Side-chain swaps in a minibinder against an Hpt domain

The target was an Hpt domain protein from Pseudomonadota.

Target sequence: MSIDGFESLLALYRMSLKDSRQRVRRYWEALGSGELAEQEVEATVNDLRSQLHKLAGSAGSYGFDGLGDQARAMERFWMTWLAHSPNRRPGAAQAGRSLDGNYQRLLKMLDDAIAVASQASQAQE

Starting minibinder: SSILSKEVVEKLKNVKSKEEVRRIVDKAAEDYKDEFLRKNGGSEKAFERKKNLLIFMLFLIYF

Every structure and binding outcome described here came from prediction, and nothing was measured.

The first step swapped L60→N in the binder's third helix, and the variant scored below the starting design, which remained the baseline. Leucine had only grazed target G57, S58, S61 and Y62. Asparagine rested on S58 and hydrogen-bonded to S61 and the G57 backbone. Nearby, binder I61 gained contact with target L9 but lost its backbone hydrogen bond to target K54, and binder M57 lost target S61. The new polar bonds may have come at their neighbours' expense.

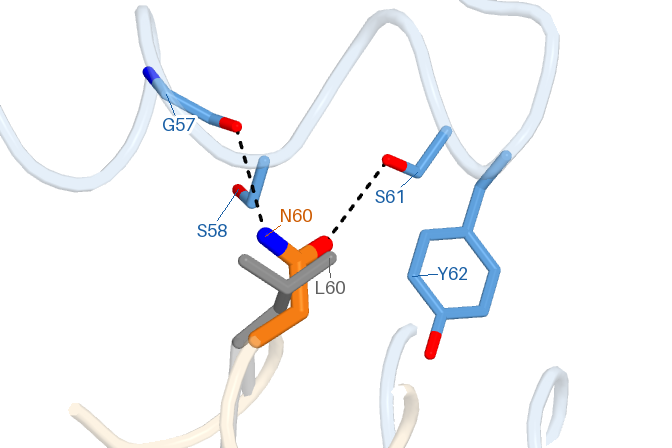
L60→N beside target G57, S58, S61 and Y62, with the old side chain gray, the new one orange and target residues blue. Only one of the repeated predictions is pictured each time, with dashes for its possible hydrogen bonds; the text follows the consensus of the predictions, so the two can differ.

Step two combined S2→K in the binder's opening loop with M57→F in helix 3, and was predicted to impair binding severely. Binder S2 had no lasting target contact, whereas M57 lay against target L9, S61 and Y62. A rigid ring might fit poorly where flexible methionine had been, but the variant could not be placed reliably, and neither swap was tested alone.

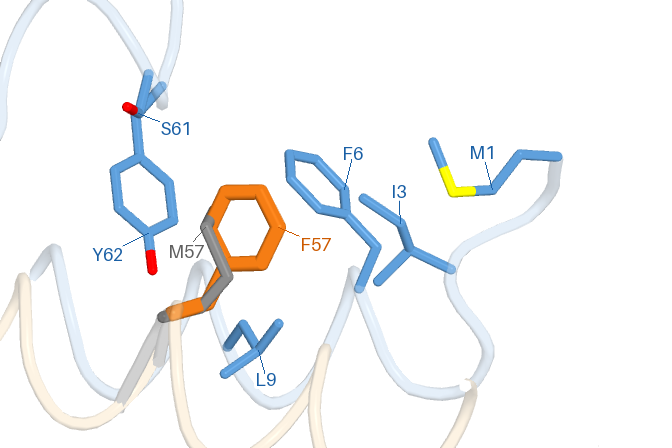
M57→F among target M1, I3, F6, L9, S61 and Y62.

With K50→Q in helix 3, the modelled interface improved. Lysine had formed a salt bridge with target D4. Glutamine instead hydrogen-bonded to the backbone of target S2 and D4, while binder M57 gained contact with target I3. A neutral amide can both donate and accept hydrogen bonds, which probably suited the exposed backbone of this target loop. This variant became the baseline.

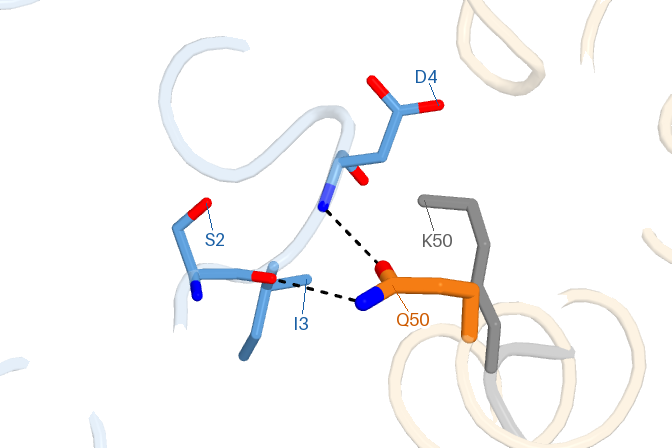
K50→Q beside target S2, I3 and D4.

Step four, A46→L in helix 3, scored far below the baseline. Alanine had made no stable contact with the target, and the leucine variant had no dependable bound position. The larger side chain may have been hard to accommodate, although no contact showed why.

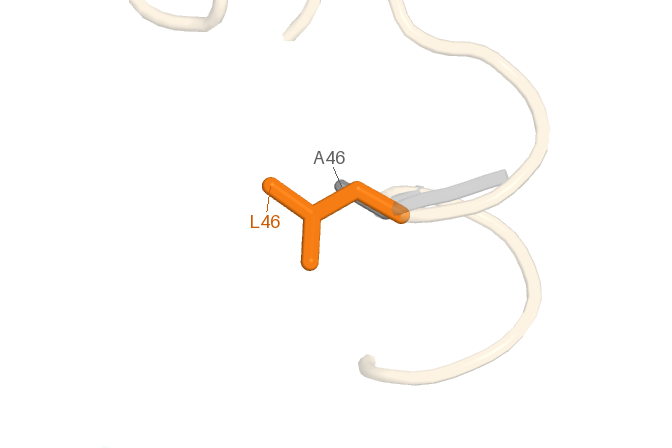
A46→L, overlaid on the baseline pose, with no target residue near enough to draw.

Step five paired I55→V with M57→F, both in helix 3, and the modelled interface deteriorated sharply. Position 55 engaged the target with neither side chain. Phenylalanine kept methionine's contacts with target I3, F6, L9, S61 and Y62, and binder L60 even gained contact with target Y62, so the contacts did not explain the loss. Two poor variants now shared F57, casting suspicion on the ring without isolating it.

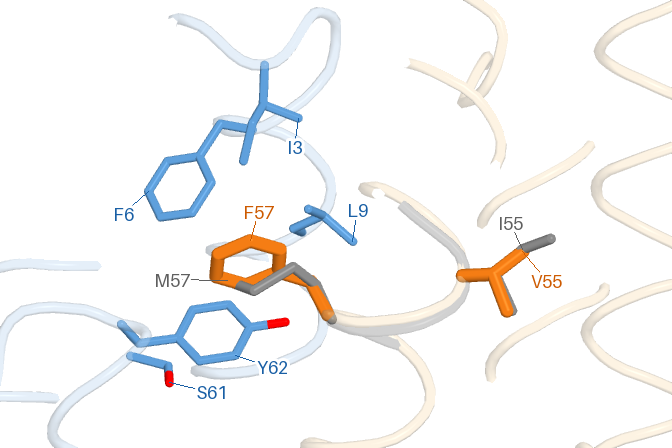
M57→F and I55→V with target I3, F6, L9, S61 and Y62.

Together, A29→G in helix 2 and L54→I in helix 3 were predicted to improve binding. Position 29 had no regular target partner before or after. Binder L54 had pressed against target L9, whereas isoleucine only brushed target I3, D4 and L9. Isoleucine branches closer to the backbone, so its shape may have mattered more than its direct contact, though this step could not divide the credit. Both swaps entered the baseline.

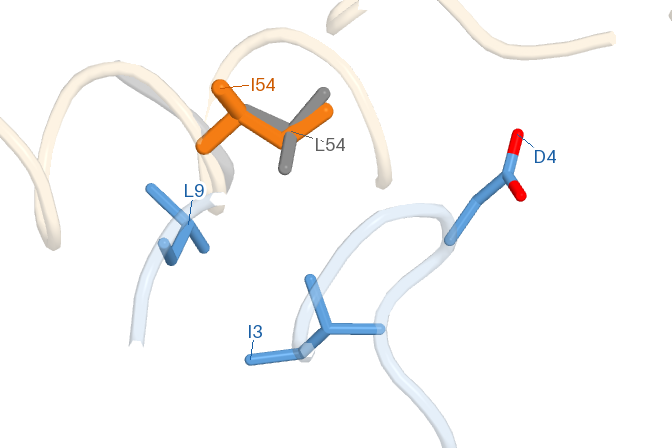
L54→I near target I3, D4 and L9.

The swap N14→H in helix 1 scored about level with the baseline and was not kept. Neither side chain held a contact with the target, consistent with a position outside the interface.

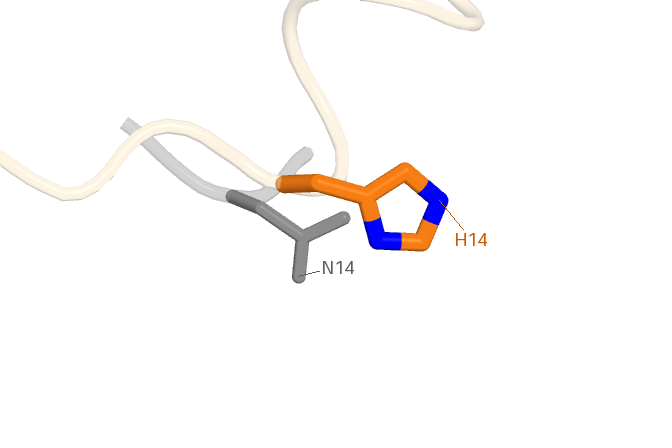
N14→H, with no target residue close enough to show.

After K39→R in helix 2, predicted binding was essentially unchanged, and the baseline stood. The swap preserved a positive charge at a site where neither residue consistently reached the target.

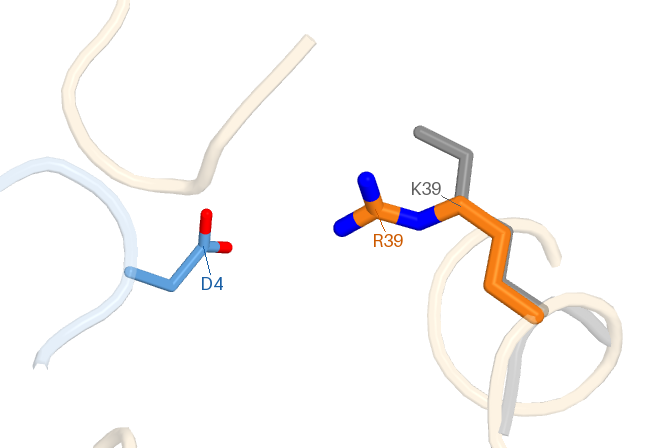
K39→R with target D4.

Step nine made the reverse swap I54→L, and the modelled interface deteriorated. Leucine recovered its packing against target L9, but binder Q50 lost its hydrogen bond to the target S2 backbone, and binder M57 lost target I3. Because G29 stayed in place, this comparison isolated position 54. Isoleucine, which was retained, apparently allowed its neighbours to sit better against the target's opening loop.

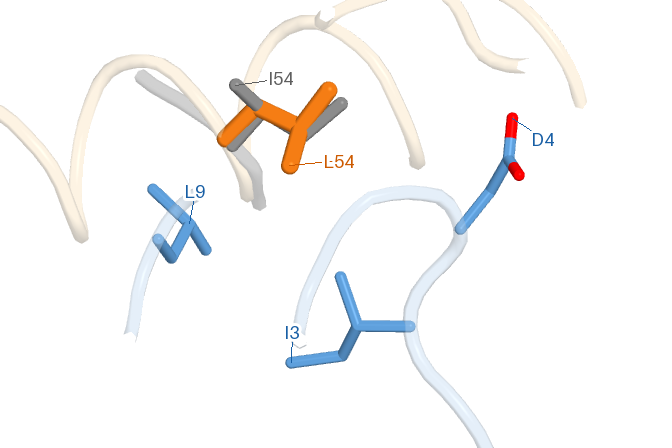
I54→L near target I3, D4 and L9.

A variant carrying R22→Y in helix 2 and K45→E in helix 3 scored below the baseline. Neither position had a persistent target contact in either form. The swaps made the binder's net charge more negative and might have disturbed its own helices, but the interface offered no direct explanation.

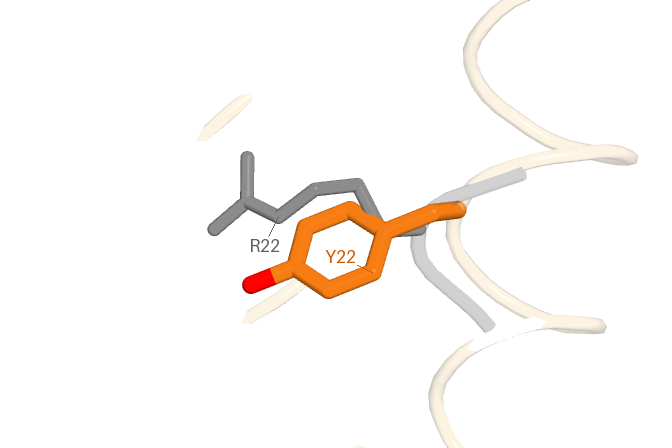
R22→Y, with no target residue within drawing range.

Step eleven joined I3→F in the binder's opening loop with R22→Y, and was predicted to impair binding greatly. Phenylalanine, like isoleucine, only skimmed target D4, and position 22 remained uninvolved. Binder Y32 gained a hydrogen bond to target D4, which left the decline unexplained. Y22 had now appeared in two unfavourable variants, each time with another swap.

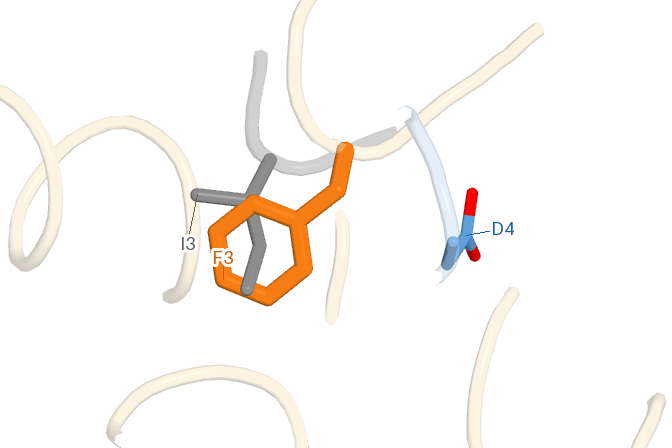
I3→F on the binder beside target D4.

The swaps I61→M and Y62→F, at the end of the binder's third helix, scored far below the baseline. I61 had nestled against target L12, Y13 and Y62. Methionine kept those partners and added target S16, while the backbone hydrogen bond moved from target K54 to S16. At binder position 62, removing the hydroxyl left a faint contact with target K54 and none with target L12. Either the loss of isoleucine's compact branched shape or the missing hydroxyl could have been responsible.

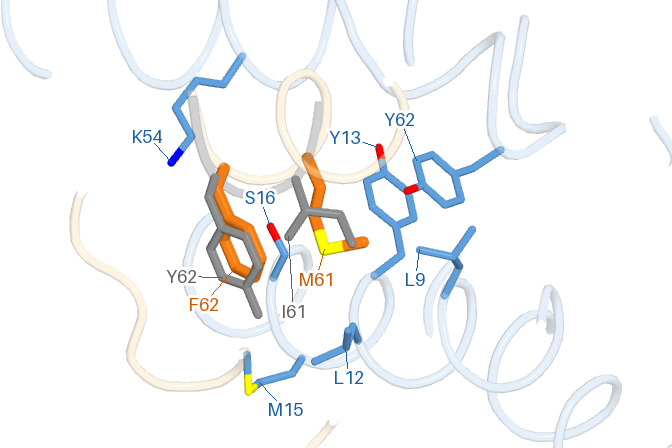
I61→M and Y62→F on the binder, with target residues including L12, Y13, S16, K54 and Y62.

When V8→T in helix 1 accompanied A46→L, the modelled interface deteriorated markedly. Position 8 formed no lasting target contact either way. Leucine at 46 reached target M1, which alanine had not. Since A46→L alone had already fared badly, it was the likelier cause despite this added packing.

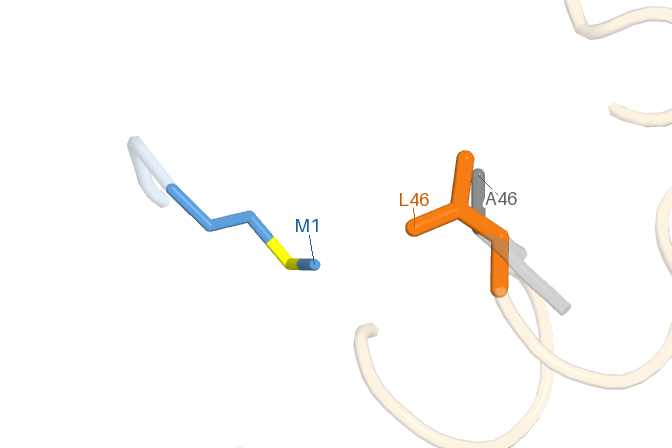
A46→L beside target M1.

Step fourteen placed S1→L and L4→F in the binder's opening loop, and was predicted to impair binding. Position 1 stayed out of steady contact. Phenylalanine still lay against target G5, S8 and L9, but the backbone hydrogen bond to S8 disappeared. Binder V9 also lost target L12, although binder Y32 gained a bond to target D4 and I54 settled against target I3. The bulkier ring may have shifted the loop and the helix following it.

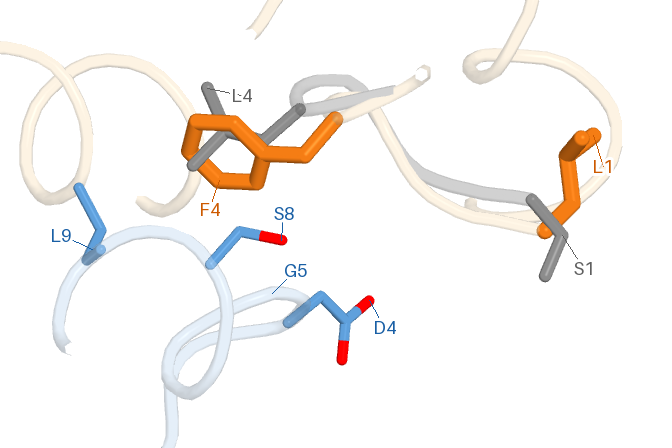
L4→F and S1→L with target D4, G5, S8 and L9.

With I3→R and L4→N in the same binder loop, the design scored far below the baseline. Binder I3 had scarcely met target D4, while L4 had covered target G5, S8 and L9. No trustworthy arrangement of the complex emerged for the variant. Losing leucine's nonpolar surface was a plausible cause, though arginine could have contributed.

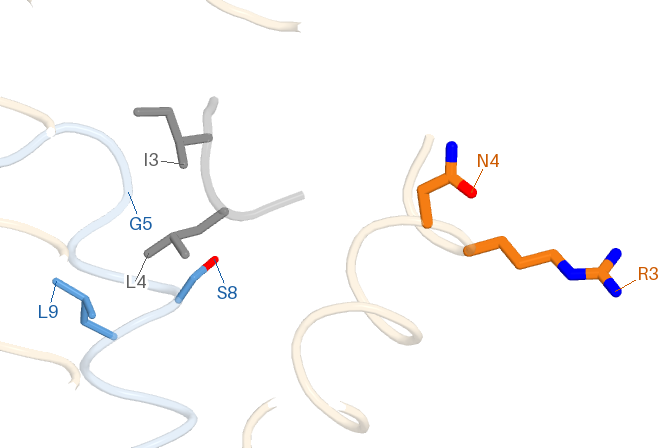
L4→N and I3→R, overlaid on the baseline pose, with target G5, S8 and L9.

The combination of V9→F in helix 1 and L60→H in helix 3 was predicted to impair binding heavily. Valine had rested on target L12 and leucine on target S58. The variant's placement was too uncertain to assign new contacts, and either ring might have crowded a site suited to an aliphatic side chain.

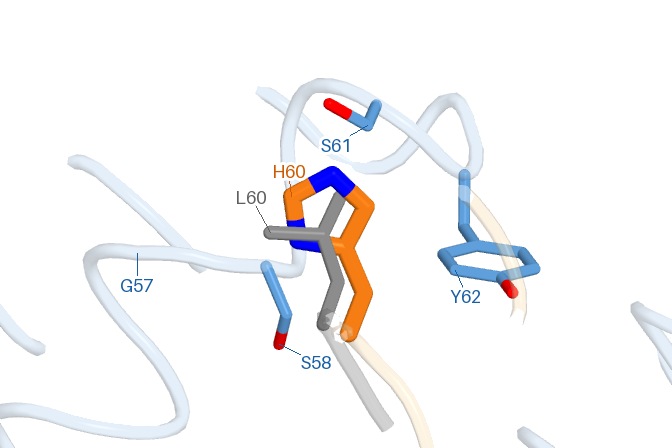
L60→H, overlaid on the baseline pose, with target G57, S58, S61 and Y62.

The best design overall was the baseline from step six, carrying A29→G, K50→Q and L54→I. It scored far above the starting design, and its interface was predicted with confidence.

Final sequence: SSILSKEVVEKLKNVKSKEEVRRIVDKAGEDYKDEFLRKNGGSEKAFERQKNLIIFMLFLIYF

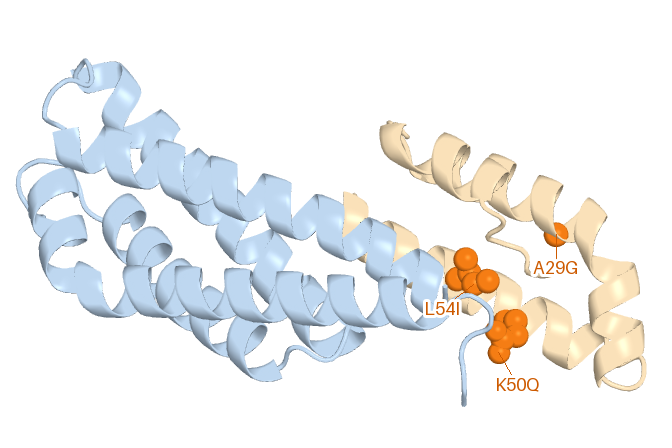
The whole final complex, with the target pale blue, the binder pale orange and the swapped residues G29, Q50 and I54 as orange spheres.

The predictions favoured a largely aliphatic binder face with a polar anchor at its edge. In helix 3, M57 spanned target I3, F6, L9, S61 and Y62, and I61 met target L12, Y13 and Y62, each adding a backbone hydrogen bond. Binder L53, L58 and L60 supported them against target I3, L9 and S58, respectively. From the other end of the binder, L4 covered target G5, S8 and L9, V9 and L12 met target L12, and K13 lay on target M15. The target's opening loop was better served by glutamine than lysine at binder position 50, and by isoleucine than leucine at 54.

The predictions argued against leucine at binder position 46 and asparagine at 60. On the weaker evidence of paired swaps, they also disfavoured rings at 4, 9, 22, 57 and 60, a polar residue at 4, and changing I61 and Y62 together. Extra contacts alone were a poor guide: the favoured design kept its aliphatic packing while an amide held the backbone of the target's loop.